# Side-chain swaps in a minibinder against BolA

The target is BolA, a bacterial DNA-binding transcriptional regulator. Its site combines a histidine-rich patch, a helical surface bearing methionine and tyrosine, and several positively charged arginines.

Target sequence: MMNDVQAELEARLIAALSPTELSVMDESHLHAGHVGARGGARHFAVRIVSLKFNGLTRMAQHRLVYAAMADLMPHPIHALRIESIATLV

Starting binder, 90 residues: SVREALRTFRELRRALYRGEDPITLDIDGPPFTFEREFIAELREIAARAADADGSGDSRERRRIRLEHAAGILFFLAIQAEKARARRAAR

The two are predicted to dock like this:
């Protein structure tokens, strides 16, 4: 399969947030044998640096991330852990 | 952080045990209030957090799994907030 969930997540975050740095890591293997891993549910860590985060609380920054990809939750993406970083001037 | 996540899940488990309705939690910012319609999902998230200490897991693996559970809780808090706002806008 040429398309994968990670590539779609990356594309959405790039389009919505124009990040200067973006790192997406698939951590689904750390949930093998857990109920939350059923059905191929994917788990990601996202590190994202963006000017769009400047002046926002951490909660508001995370809201922008979810707004870009909420329709992918809870399937195929079950969970994110997010490190959002505002760009220094 | 792991410490904040553990505190939040301890509070969630306590609220669920007491049968609180609604449930109010501190989740990295202002408190979030979960009305009755979210309690079944909160039980599942609490169970996921408790299961994060699965046998044989390294400290790092447990941390990552707990952080994922915290992320699910935060997403649910956003959904609960939207539901509350929709009711208030009538």
């Amino acid at each position: 399969m040429m398309n994968d969930v990670q590539a779609e997540l990356e594309a959405r975050l790039i389009a919505a947030l124009s990040p200067t740095e973006l790192s997406v890591m698939d951590e689904s293997h750390l949930h093998a044998g857990h109920v939350g891993a059923r059905g191929g549910a994917r788990h990601f860590a996202v590190r994202i640096v963006s000017l769009k985060f400047n002046g926002l609380t951490r909660m508001a920054q995370h809201r922008l991330v979810y707004a870009a990809m909420a329709d992918l939750m809870p399937h195929p993406i079950h969970a994110l852990r997010i490190e959002s970083i505002a760009t220094l001037v | 952080s792991v410490r904040e996540a553990l505190r939040t899940f301890r509070e969630l488990r306590r609220a669920l045990y007491r049968g609180e309705d609604p449930i109010t939690l501190d989740i990295d910012g202002p408190p979030f209030t979960f009305e009755r319609e979210f309690i079944a999902e909160l039980r599942e998230i609490a169970a996921r957090a408790a299961d994060a200490d699965g046998s044989g897991d390294s400290r790092e693996r447990r941390r990552i799994r707990l952080e994922h559970a915290a992320g699910i809780l935060f997403f649910l808090a956003i959904q609960a907030e939207k539901a509350r706002a929709r009711r208030a806008a009538r």

All structures and binding effects here, however plausible, are computed rather than measured. Each variant is compared with the reference, the best design so far, beginning with the starting binder. Swaps always refer to the binder.

## R48E + R61I

Problem: Is binding impaired by R48E + R61I?

Solution: Not at all; predicted binding is greatly enhanced. On binder helix 2, R48 hydrogen-bonds to target H31, H43 and H78, whereas E48 keeps only the H78 bond. On helix 3, I61 rests against target L30 as arginine does, and binder R65 gains packing and a hydrogen bond with target H34. Shedding positive charge may suit this arginine-bearing site, though neither swap is tested alone. Both enter the reference.

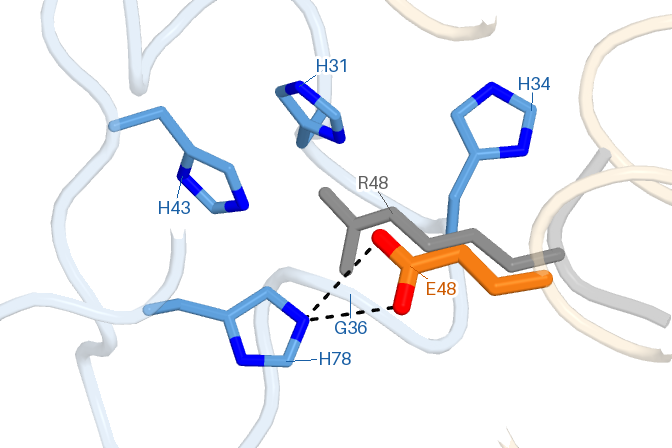
R48E, with the old side chain gray, the new one orange, and target H31, H34, G36, H43 and H78 blue. The close-ups each come from a single predicted structure, whose polar contacts are dashed; the text follows the consensus of the predictions, so the two can differ.

## I61W + G71M

Problem: Is I61W + G71M bad news for binding?

Solution: Yes, predicted binding suffers badly. In the reference, binder I61 touches target L30, and the backbone of binder G71, also on helix 3, hydrogen-bonds to target Y66. The variant cannot be placed reliably, so its contacts are unknown. Both swaps add bulk, which may crowd a close-fitting helix.

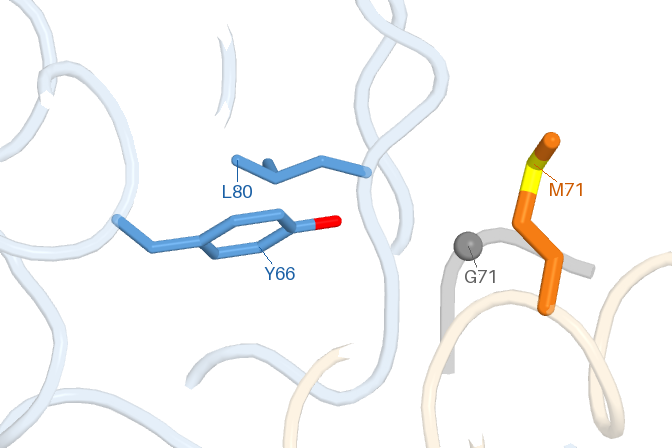
G71M overlaid on the reference pose, with target Y66 and L80.

## E81R

Problem: After E81R, does the binder attach better than before?

Solution: No, it is predicted to attach far less well. Binder E81, on helix 3, forms a salt bridge with target R63. No dependable bound arrangement emerges for the variant, but reversing the charge probably turns that attraction into repulsion.

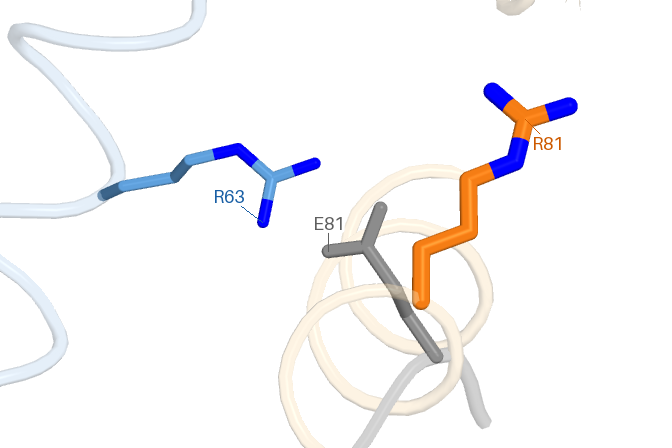
E81R overlaid on the reference pose, with target R63.

## R63A + F74R

Problem: How is binding affected by R63A + F74R?

Solution: Negatively, in the prediction. On helix 3, alanine removes the binder's positive charge near target R81 and makes no lasting contact. Binder F74 lies against target M59, H62 and Y66, while R74 keeps only M59 and approaches target R58. New repulsion and lost packing may outweigh any relief from R63A.

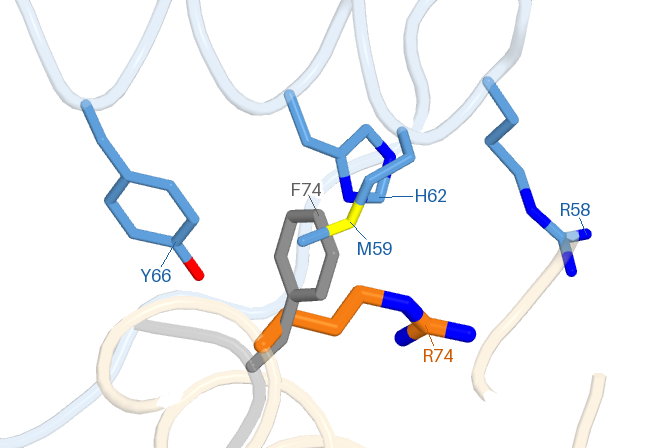
F74R with target R58, M59, H62 and Y66.

## F74I + I78V

Problem: Does F74I + I78V push affinity up or down?

Solution: Down, as modelled. Binder I74 retains target M59 but gives up H62 and Y66. One helical turn along, I78V keeps contact with target R63 but also loses Y66. Despite added contacts from binder E48 and H68, shrinking both side chains may leave the target's tyrosine too poorly covered.

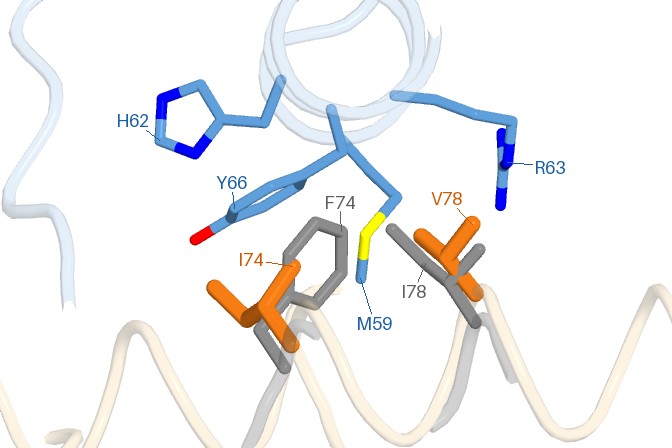
F74I + I78V with target M59, H62, R63 and Y66.

## R65L

Problem: In which direction, if any, does R65L move binding?

Solution: Downward: predicted binding deteriorates sharply. Binder R65, on helix 3, lies against target H31 and H34 and hydrogen-bonds to H34. The variant has no trustworthy placement. Leucine is shorter and its side chain cannot hydrogen-bond, so it likely suits these polar rings poorly.

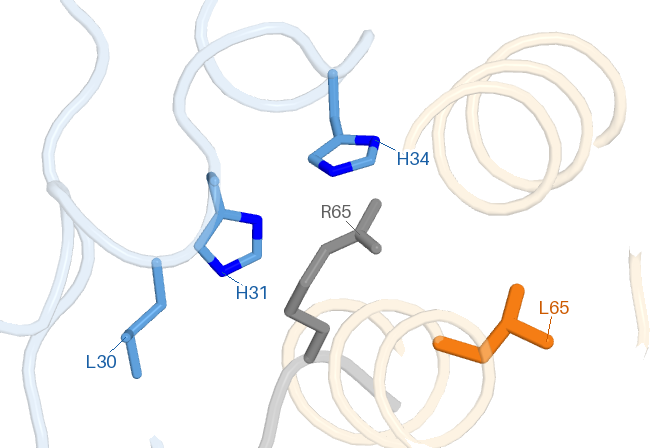
R65L overlaid on the reference pose, with target L30, H31 and H34.

## I72R + F74T

Problem: Does I72R + F74T impair binding?

Solution: Not at all; computed binding is enhanced. On helix 3, binder R72 preserves isoleucine's packing against target H78 and A79 and adds a hydrogen bond to H78, against which binder E48 now also packs. Binder T74 keeps target M59 but loses H62 and Y66. Arginine's long stem and polar tip plausibly supply the gain, though the swaps' effects cannot be separated. Both join the reference.

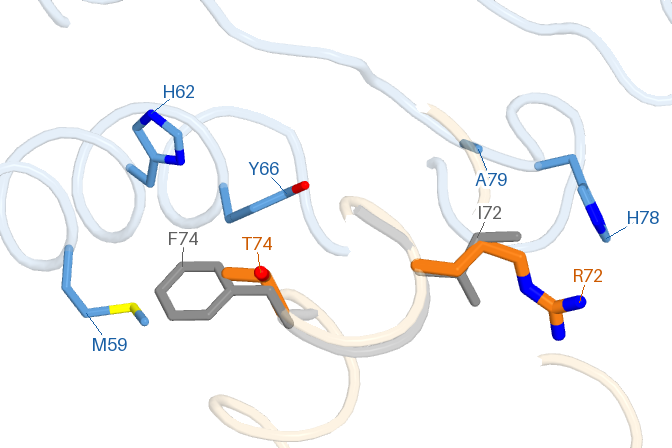
I72R + F74T with target M59, H62, Y66, H78 and A79.

## E81D

Problem: Is E81D bad news for binding?

Solution: No, the news is neutral: predicted binding is about the same. Aspartate is shorter than glutamate but still forms the salt bridge with target R63. Together with E81R, this suggests that charge matters more here than length. The reference keeps E81.

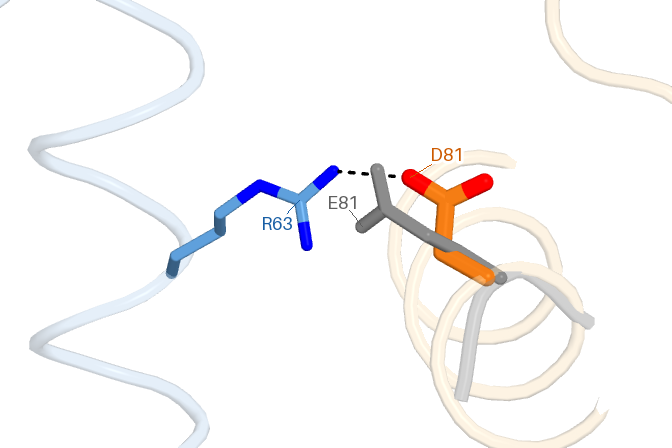
E81D with target R63.

## P30E

Problem: With P30E, does the binder attach better than before?

Solution: Yes, it is expected to attach better. In the reference, P30 on binder strand 2 has no consistent target contact. E30 leans against target M59 and forms a salt bridge with target R63, while binder D28 also gains contact with M59. The added packing and charge pairing probably explain the improvement. P30E joins the reference.

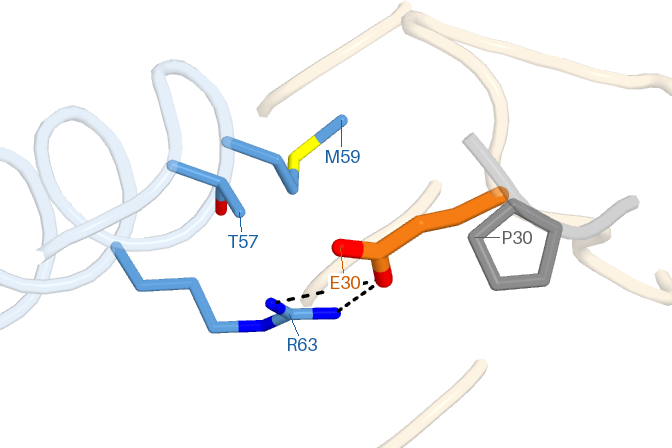
P30E with target T57, M59 and R63.

## E67D

Problem: How is binding affected by E67D?

Solution: It isn't, really, according to the prediction. At this helix 3 position, either acid sits against target R81 and forms a salt bridge with it, so the shorter reach seems sufficient. The reference keeps E67.

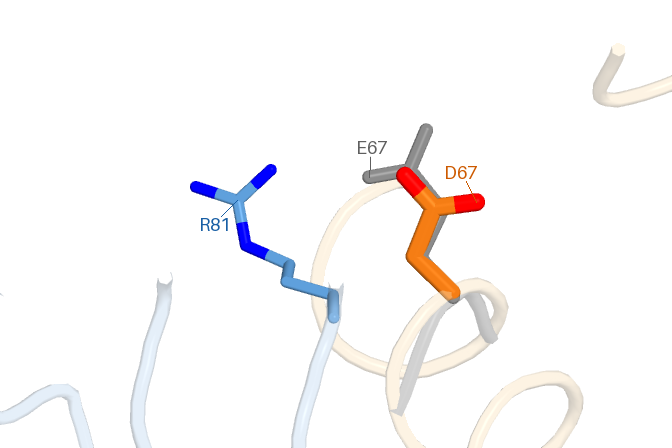
E67D with target R81.

## D28A + F75P

Problem: Does D28A + F75P send affinity up or down?

Solution: Predicted affinity goes down. In a binder loop, D28A removes the salt bridge with target R58 while retaining contact with M59. On helix 3, F75P keeps target Y66 and M73 but loses A70, and proline may strain the helix. Binder E30 also loses its salt bridge with target R63. These losses may outweigh a small relief: binder R63 no longer sits near target R81.

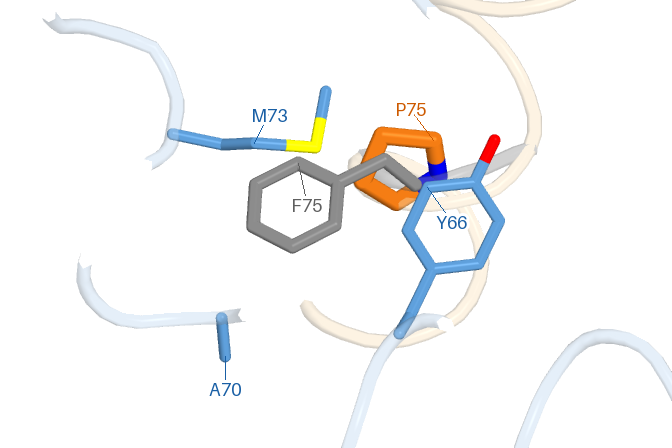
F75P with target Y66, A70 and M73.

## E48T + R65H

Problem: For E48T + R65H, what is the direction of any change in binding?

Solution: Downward: modelled binding deteriorates greatly. Unlike E48, binder T48 has no steady hold on target H78. Binder H65 still touches target H31 and H34, but hydrogen-bonds to the backbone of target L30 instead of to H34. Binder I27 and I61 also lose contact with target M59 and L30, respectively. The shorter side chains may unsettle the wider interface.

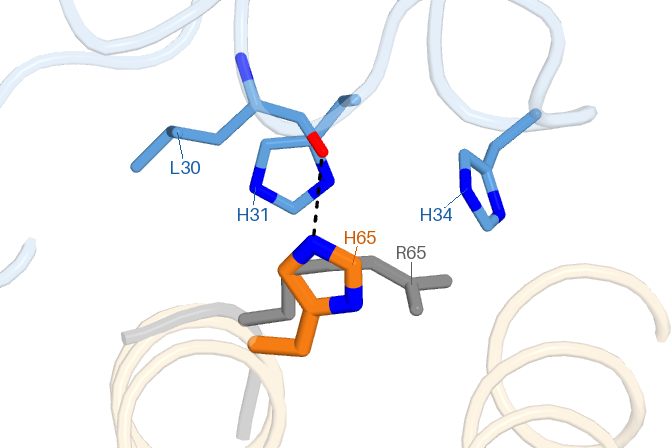
R65H with target L30, H31 and H34.

## R72T + F75M

Problem: Is binding impaired by R72T + F75M?

Solution: Yes, predicted binding is severely impaired. Binder T72 hydrogen-bonds to the backbone of target H78 but lacks arginine's packing against H78 and A79. Binder M75 reaches target Y66 and M73 but, unlike phenylalanine, misses A70. Thinner packing at both nearby positions is a likely cause.

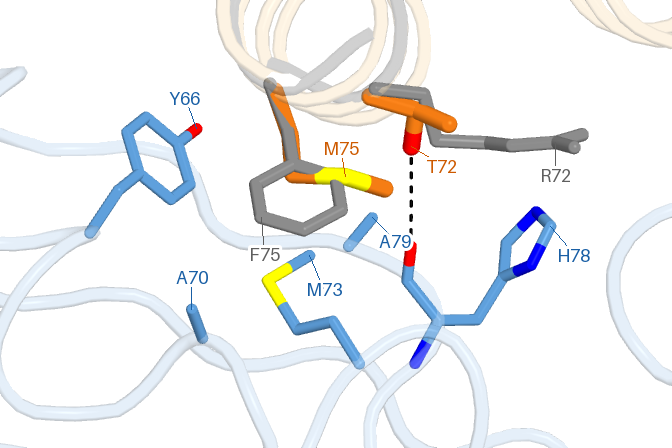
R72T + F75M with target Y66, A70, M73, H78 and A79.

## I27M + F75D

Problem: Does I27M + F75D spell bad news for binding?

Solution: Yes, computed binding suffers. On binder strand 1, I27 rests against target M59, which M27 only grazes. F75D loses target A70 and puts a charge beside target Y66 and M73. That largely nonpolar patch probably offers little compensation for stripping water from an acid, though either swap could contribute.

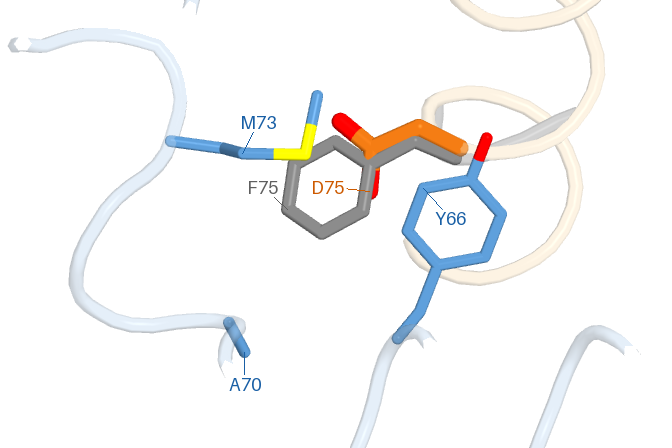
F75D with target Y66, A70 and M73.

## D28Y + E81D

Problem: After D28Y + E81D, does the binder attach better?

Solution: No, it is predicted to attach about as before. Binder Y28 trades the salt bridge with target R58 for packing across R58, M59 and H62. Binder D81 maintains the bridge to target R63, while binder E30 loses its own and binder I78 gains contact with target M59. Extra packing may offset the lost charge pairs. Neither swap is carried forward.

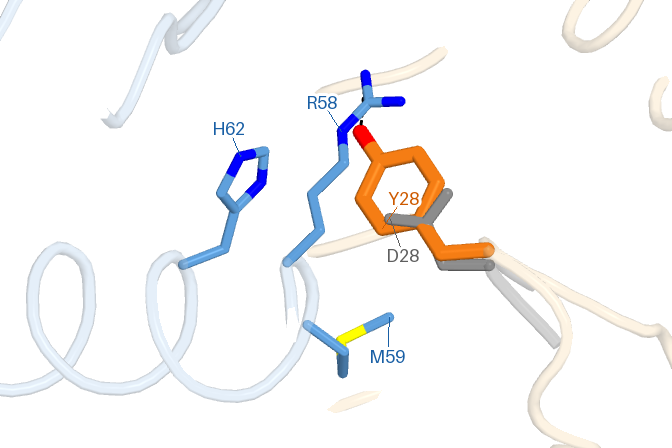
D28Y with target R58, M59 and H62.

## I27Y + R72L

Problem: How does I27Y + R72L affect binding?

Solution: Negatively, as modelled. Binder Y27 touches target M59 as isoleucine does. Binder L72 preserves packing against target H78 and A79 but loses the hydrogen bond to H78. This fits the idea that position 72 benefits from both packing and a polar tip, although the bulkier Y27 may share responsibility.

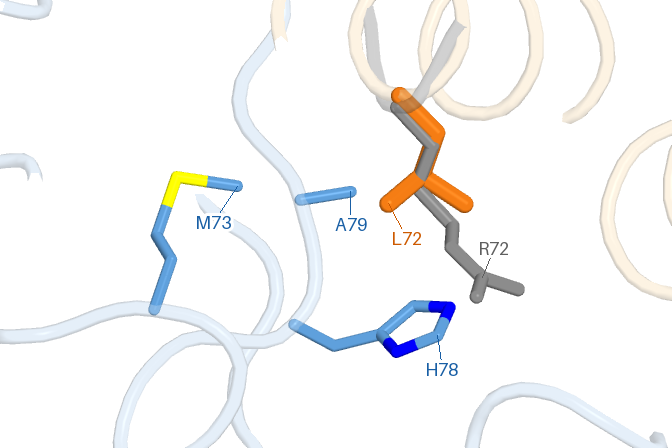
R72L with target M73, H78 and A79.

## The resulting design

The best design carries P30E + R48E + R61I + I72R + F74T and is predicted to bind far better than the start, with a confidently modelled interface.

Final sequence: SVREALRTFRELRRALYRGEDPITLDIDGEPFTFEREFIAELREIAAEAADADGSGDSREIRRIRLEHAAGRLTFLAIQAEKARARRAAR

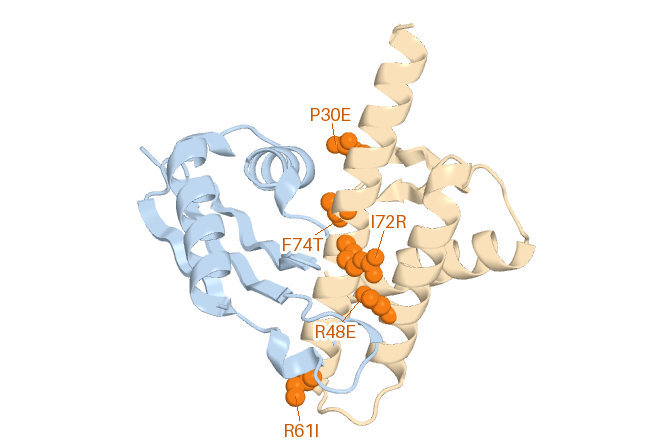
The whole final complex, with the target pale blue, the binder pale orange, and side chains that differ from the start as orange spheres.

## What BolA wants from a binder

The predictions favor acids facing the target's arginines: binder position 28 opposite target R58, positions 30 and 81 opposite target R63, and position 67 opposite target R81. Either acid serves at 67 and 81, and tyrosine appears acceptable at 28.

Around the target's histidines, they favor side chains that both pack and hydrogen-bond, namely binder E48, R65 and R72. Of these, only position 65 is tested alone. Binder H68 also contacts this region extensively but is never varied.

Helix 3 carries most of the interface, and its favored nonpolar contacts place binder I61 on target L30, binder F75 across target Y66, A70 and M73, and binder I78 on target R63 and Y66. Binder I27, F32 and T74 help cover target M59, and position 74 needs no aromatic ring, at least alongside R72.

The predictions argue most directly against arginine at binder position 81 and leucine at 65. With less certainty, because the swaps come in pairs, they also discourage positive charge at 74, added bulk at 61 and 71, trimming 74 and 78 together, and replacing R72 or F75.